The target is a toxin from Sphingomonadales.

Target sequence: MRDIRLTRAAERDIGDIERFSAAEFGSAATFEYLTGLHEAMAHLRNFPGLGVPRDDLKPDVRSLRYASHRIYYRPMPRGILIQRILHYARQVRREMLDDR

Starting antibody Fv, with heavy chain (HC) and light chain (LC) each numbered sequentially: VH: DVQLQESGPSLVKPSQTLSLTCSVTGDSISSDEWSWIRKFPGNRLEYMGYVDSNGNTNYNPSLKSRISITRDTSKNQYYLDLNSVTTEDTATYYCANNSGTYWGQGTLVTVSA VL: DIVLTQSPATLSVTPGNSVSLSCRASQSIGFLLHWYQQKSHESPRLLIKYAELLLSGIPSRFSGSGSGTDFTLSINSVETEDFGMYFCQQGNGGNPTFGGGTKLEIK

Predicted structure:
């Protein structure tokens, strides 16, 4: 069975997205956004190659755009590890991509 | 790593205010949201409320008239005050970040005459 | 309030067997359902967020599924360290609620 794993930073990123969206757009829009984000991660679990390679950051890292964010992830033997979920305009550095 | 530690009295008399401190190390309390959760005898968990990164609070409606959560960023601590306690407030009290990834060890508070 | 109903209240299992724990919400919560483990004399440990997303460091024998109102935590080949309480939790707009828990105990 293939799983979707979150680092602690990715979990915090999702929480930040939820709080920002709820404050800015209300609960209904936030629910819809998070549902789409979850579906995007499920697609990555099924098709780990969907994202573009980001070897410029770290070996085996890929990214996929979802709406206003990019999902940074690494394929794993038994699924995927979501490392960060950051606004697409954010400058990303390798030290932000921790497997913990 | 982030660590949380509850402190405060283990025994409080009915009608008094229960006051607890959570000390946070390894992260600034300004960078996250921080909550209080309690576990009653019989293993029922209740979310009490949180303080956000701006100092704004959100409380469980069932507690809203008697709960206060505050913080002191210079001490890296946040606090629970629960007014007018009864024996039904006897529980193990946990501090945690709001996302639930870091928890304190918990402190048992008994409300007894 | 959104009520989360966990069943069964107690599950007895022999190590090596697999189990499934149920959590049902009184109204649709989409994927906004999280699972915690709490062993005796320990703090809760977050296992799964958003129905099926495992936290880093959680053993792969744990998995989550479901959406809307019906959610399942599965443990494939239970190990002795897995015995304890399991709670589901929903995060509804600042009034989170917990299920009543399922006790996983050795048969």

All structures and changes in binding are computational predictions, not laboratory measurements.

The first mutant, LC Y50H + L53I + L55F, is a far poorer predicted binder than the starting design. Within CDR-L2, LC Y50 lies against target I14 and hydrogen-bonds to target E18 and H38, whereas the shorter histidine only grazes the surface. Isoleucine retains the contacts of LC L53, and phenylalanine at LC 55 trades target E11 for R8. Losing the tyrosine's reach is a plausible cause, and the starting design remains the incumbent.

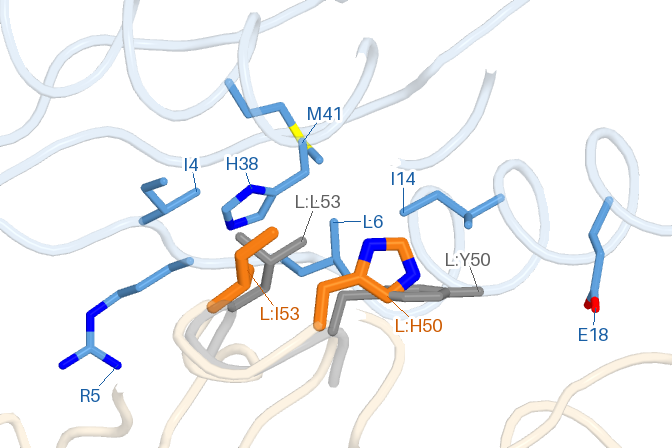
LC L53I + Y50H near target I4, L6, I14, E18 and H38, with old side chains gray, new ones orange and target residues blue. Dashes in these pictures mark polar contacts in a single prediction; the description keeps to bonds found in a majority of the models.

LC G30K + F31R lowers predicted affinity. In CDR-L1, the lysine reaches target F31 and T35 and pairs with target E32, while the arginine keeps target H38 but lets go of T35. Across the interface, HC E33 loses its salt bridge and HC S99 its hydrogen bond, which may outweigh the local gain.

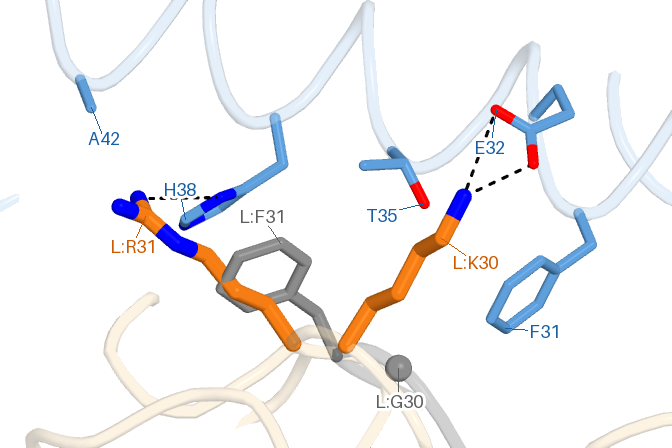
LC G30K + F31R beside target F31, E32, T35 and H38.

With HC S99T and LC K49R + L55I, predicted affinity is much lower. All three original residues meet target E11. Isoleucine preserves that contact, but threonine drops the hydrogen bond, and arginine loses the salt bridge made by framework residue LC K49. Since the charge is conserved, the lysine's geometry may matter too.

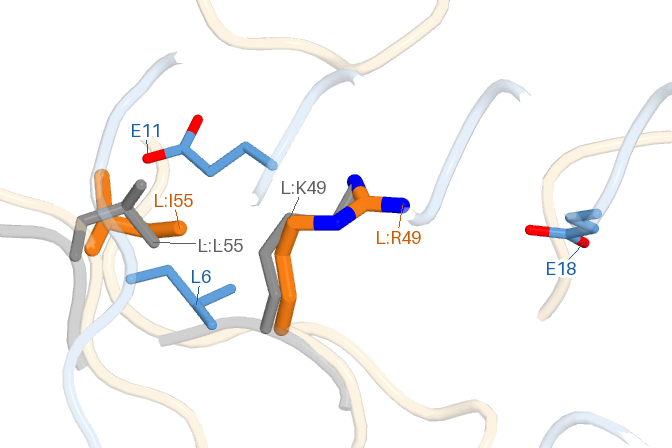
LC K49R + L55I with target L6, E11 and E18.

The mutant combining HC Y102V with LC S56K + G91K is a poorer predicted binder. Valine in CDR-H3 fails to reach target R8 as the tyrosine does, and LC 56 loses its backbone hydrogen bond to target L6. The lysine at LC 91 in CDR-L3 finds no lasting partner to compensate.

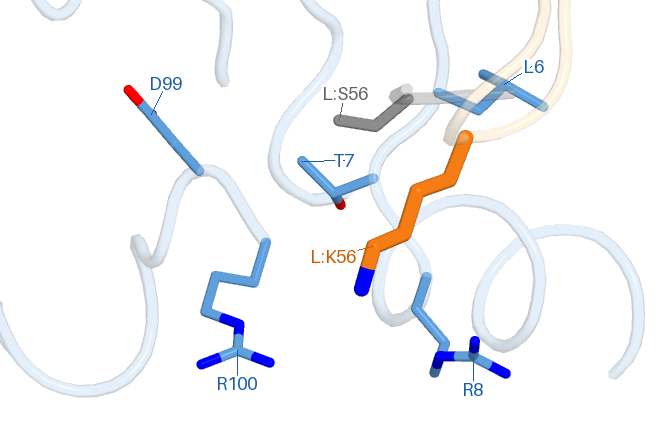
LC S56K near target L6, R8 and R100.

Predicted affinity is lower for LC G30W + Y50L. Tryptophan settles against target F31, which glycine only brushes. Leucine, however, has neither the ring nor the hydroxyl of LC Y50, and gives up its hydrogen bonds and close fit against target I14. That loss probably dominates.

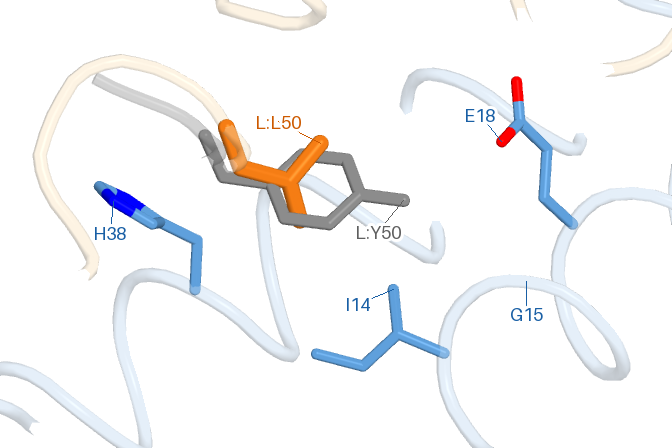
LC Y50L among target I14, E18 and H38.

LC F31R + L32W leaves predicted affinity about the same. The leucine at LC 32 touches only target F31, while the broad indole also covers target E18, T30 and L34. Arginine gains a hydrogen bond to target H38 but releases T35, and LC L53 slips off target M41. Gains and losses appear to cancel, and neither replacement is kept.

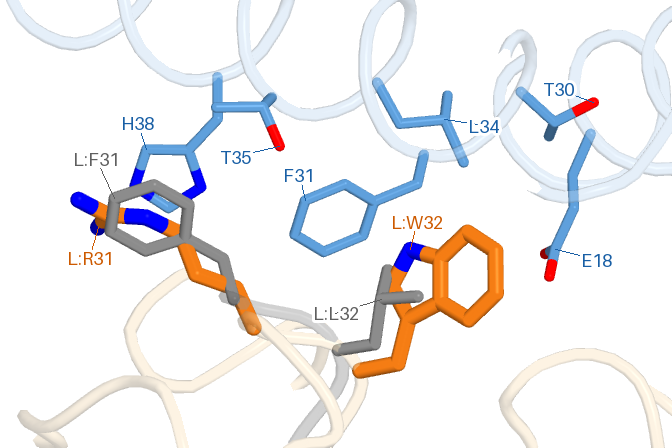
LC F31R + L32W with target E18, F31, L34, T35 and H38.

HC S99K + T101W with LC L54D gives a much poorer predicted binder. The CDR-H3 lysine sits near target R19, and the aspartate near target D3, so each faces its own charge. Tryptophan still engages target R8 and E11, and LC 54 keeps its backbone bonds, although LC I58 loses one to target R5. Repulsion is a reasonable explanation.

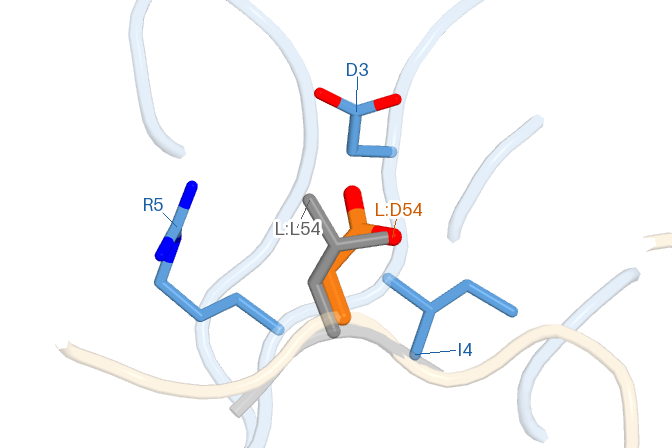
LC L54D alongside target D3, I4 and R5.

For HC S99T + Y102M with LC L32P, predicted affinity is lower. Threonine here maintains the hydrogen bond to target E11, but methionine hardly reaches target R8 and proline abandons target F31. A new hydrogen bond from LC N92 to target E18 seems insufficient to repay the lost packing.

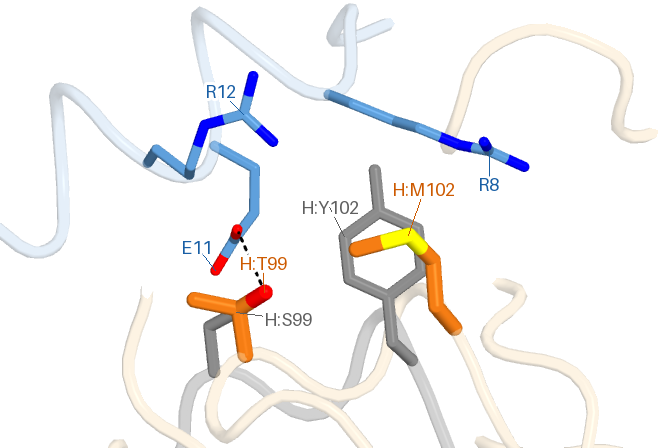
HC S99T + Y102M near target R8, E11 and R12.

HC E33W with LC G30I + F31T is a poorer predicted binder. Isoleucine adds contact with target F31 and T35, and threonine exchanges contact with target T35 for a hydrogen bond to H38. In CDR-H1, tryptophan still rests on target R19 but cannot form the glutamate's salt bridge. The contacts single out no one cause.

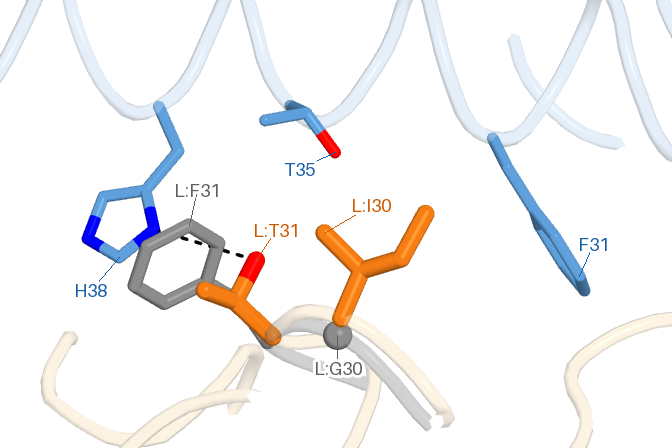
LC G30I + F31T beside target F31, T35 and H38.

HC N54K with LC L32W + L53F is a better predicted binder and becomes the incumbent. Phenylalanine occupies the leucine's site among target I4, L6, H38 and M41, where a strand meets a helix, and may fill this largely nonpolar patch more fully. Tryptophan adds target E18 and L34, while HC 54 in CDR-H2 makes no stable contact before or after. The aromatic replacements are the likelier contributors, though neither is tested alone.

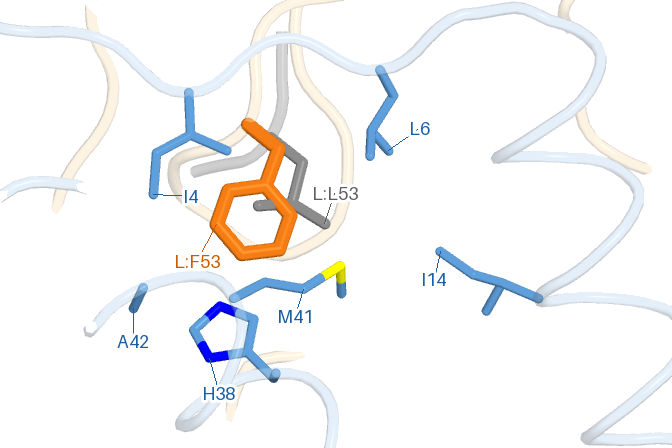
LC L53F among target I4, L6, H38 and M41.

Against this incumbent, HC Y102W with LC L55R has far lower predicted affinity. Tryptophan loses the tyrosine's contact with target R8. Arginine pairs with target E11 but also approaches the positive R8, and both HC S99 and LC K49 lose packing against that glutamate. The new salt bridge may disturb more than it supplies.

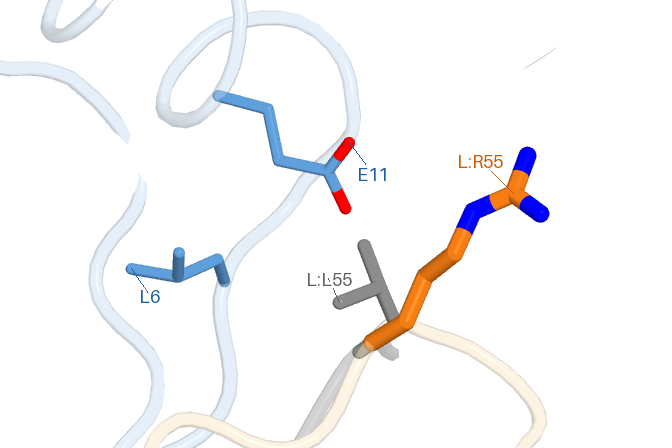
LC L55R with target L6 and E11.

Predicted affinity is higher with HC S53I + N98K, and both replacements are carried forward. In CDR-H2, isoleucine lies against target R19, where serine has no regular contact. An arginine's long side chain offers nonpolar surface as well as charge, which may explain the gain. The CDR-H3 lysine, like the asparagine, has no steady partner in this model, but its contribution cannot be excluded.

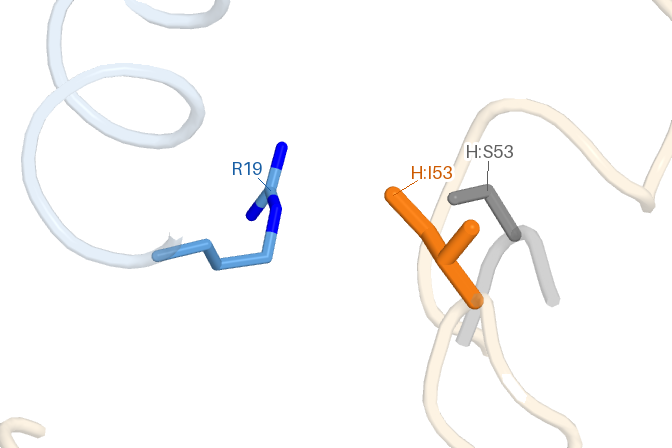
HC S53I beside target R19.

LC G30K + F31R + N92A yields a better predicted binder, the new incumbent. Lysine lies across target F31 and T35, arginine meets target H38 and E39, and alanine brings CDR-L3 against target F31. The first two replacements lower predicted affinity in the starting design, so the difference presumably comes from LC N92A, the replacements accumulated since, or both.

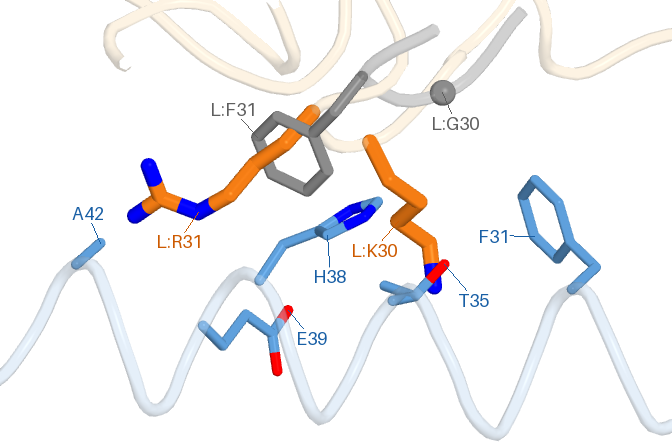
LC G30K + F31R near target F31, T35, H38 and E39.

HC I53M + T101I with LC Y50F has lower predicted affinity. Each new side chain keeps its predecessor's partners: target R19 for methionine, E11 for isoleucine, and I14 and H38 for phenylalanine. HC K54 loses a contact with target A23, but others form elsewhere, so the contacts do not readily explain the decline.

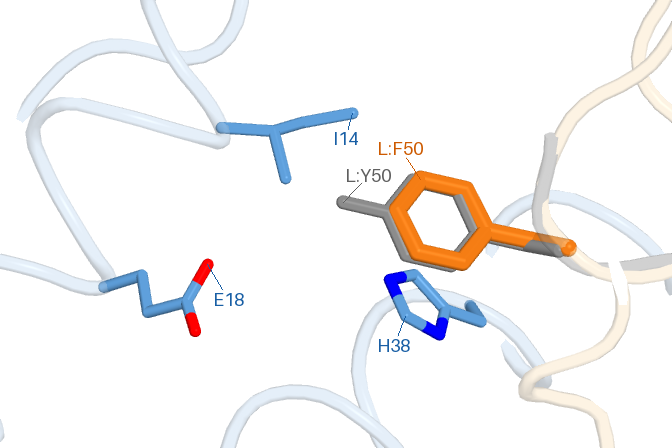
LC Y50F with target I14, E18 and H38.

A far poorer predicted binder results from HC D32P with LC W32L + E52M. Proline removes CDR-H1 salt bridges to target R12 and R19, and methionine swaps the CDR-L2 salt bridge to target R45 for packing. Leucine retains target F31 but surrenders the tryptophan's hold on L34, T35 and H38. These losses probably add up.

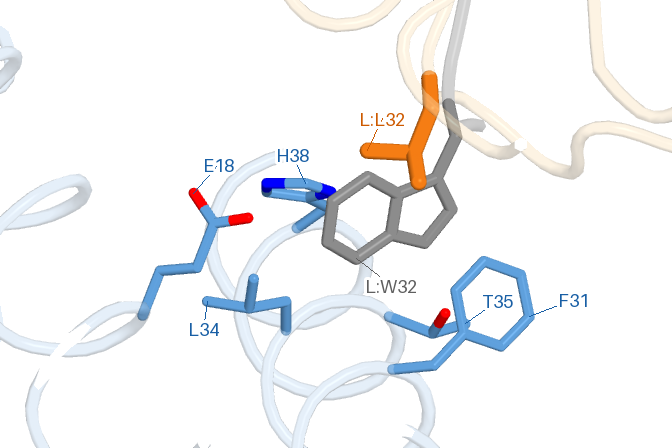
LC W32L among target F31, L34, T35 and H38.

Predicted affinity is lower for HC D32A with LC K49H + E52S. Each replacement removes charge pairing: alanine with target R12 and R19, histidine with target E11, and serine with target R45. Histidine bonds to target H38 instead, and LC R31 pairs with target E39, apparently without making up the difference.

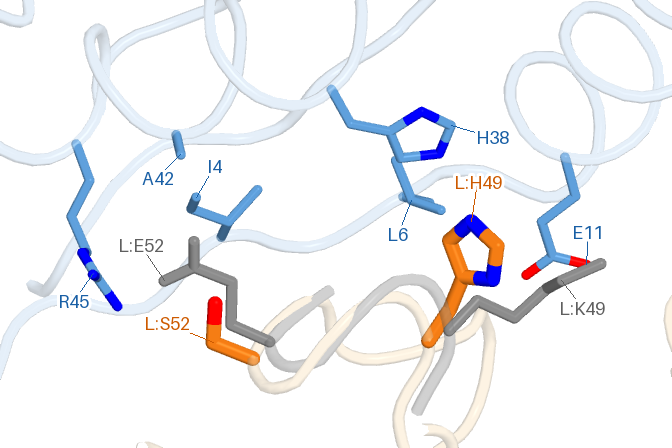
LC K49H + E52S near target I4, E11, H38 and R45.

HC S99E with LC R31Y + L54M makes a poorer predicted binder. Glutamate pairs with target R19 but comes close to the acidic E18. Tyrosine adds contact with target T35, while neighboring LC W32 loses its hydrogen bond to that residue and its contact with target H38. Methionine reproduces the leucine's interactions, so the other two replacements are the likelier causes.

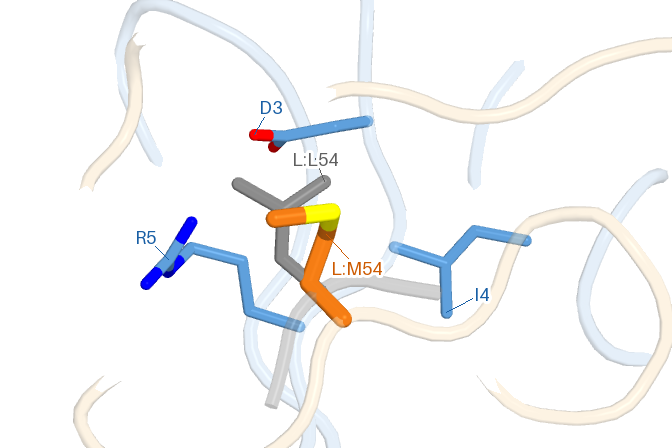
LC L54M alongside target D3, I4 and R5.

With HC S31T + D32S and LC L54I, predicted affinity is essentially unchanged, and the incumbent stays. Isoleucine preserves the backbone bonds to target I4 and L6. Threonine and serine only skim target R19, and the salt bridges to target R12 disappear, but HC E33 now pairs with R19 and escapes target E18. The charges of CDR-H1 thus seem able to rearrange at little cost.

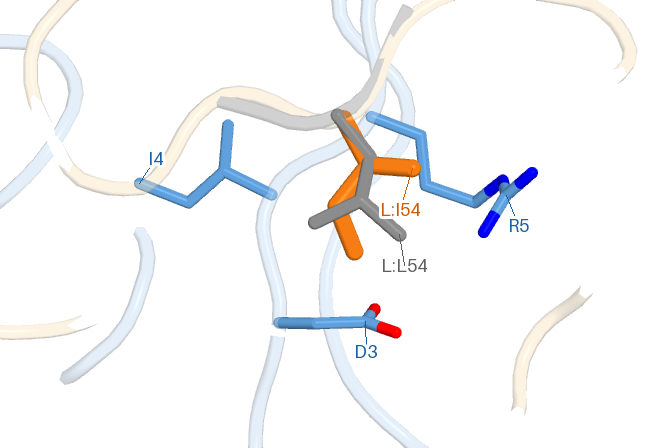
LC L54I next to target D3, I4 and R5.

The best design overall carries HC S53I + N54K + N98K and LC G30K + F31R + L32W + L53F + N92A. It is a far better predicted binder than the start, with a confidently modelled interface.

Final sequence: VH: DVQLQESGPSLVKPSQTLSLTCSVTGDSISSDEWSWIRKFPGNRLEYMGYVDIKGNTNYNPSLKSRISITRDTSKNQYYLDLNSVTTEDTATYYCANKSGTYWGQGTLVTVSA VL: DIVLTQSPATLSVTPGNSVSLSCRASQSIKRWLHWYQQKSHESPRLLIKYAEFLLSGIPSRFSGSGSGTDFTLSINSVETEDFGMYFCQQGAGGNPTFGGGTKLEIK

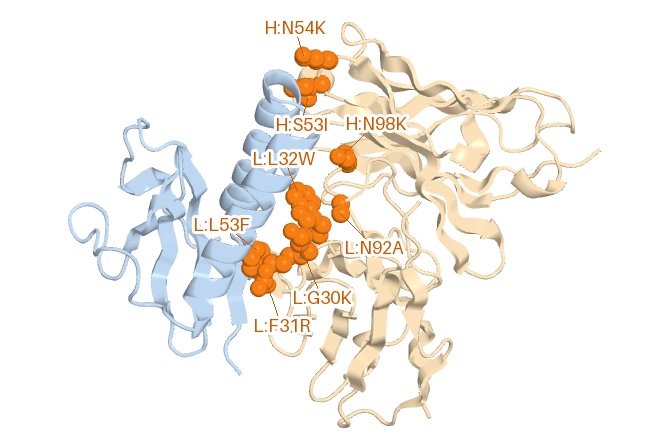
The final complex, with the target pale blue, the binder pale orange and side chains that differ from the start as orange spheres.

The predictions favor a binder anchored through CDR-L2. The backbone at LC 54 and 56 pairs with the target strand at I4 and L6, a phenylalanine at LC 53 covers the adjoining nonpolar patch, and a tyrosine at LC 50 rests on target I14 and H38. On either side, LC K49 and E52 complement target E11 and R45. The target helix from F31 to E39 suits tryptophan at LC 32, supported in the final combination by long basic side chains at LC 30 and 31 and alanine at LC 92. Target R19 is best met by isoleucine at HC 53 and a nearby CDR-H1 acid, while HC K98 pairs with target E18 in the final model.

Because the replacements come in groups, these preferences are inferences. With that caution, the predictions argue against replacing LC K49, Y50 or E52 or HC Y102, shrinking LC W32, or introducing charges at HC 99, LC 54 or LC 55 that sit beside like charges on the target.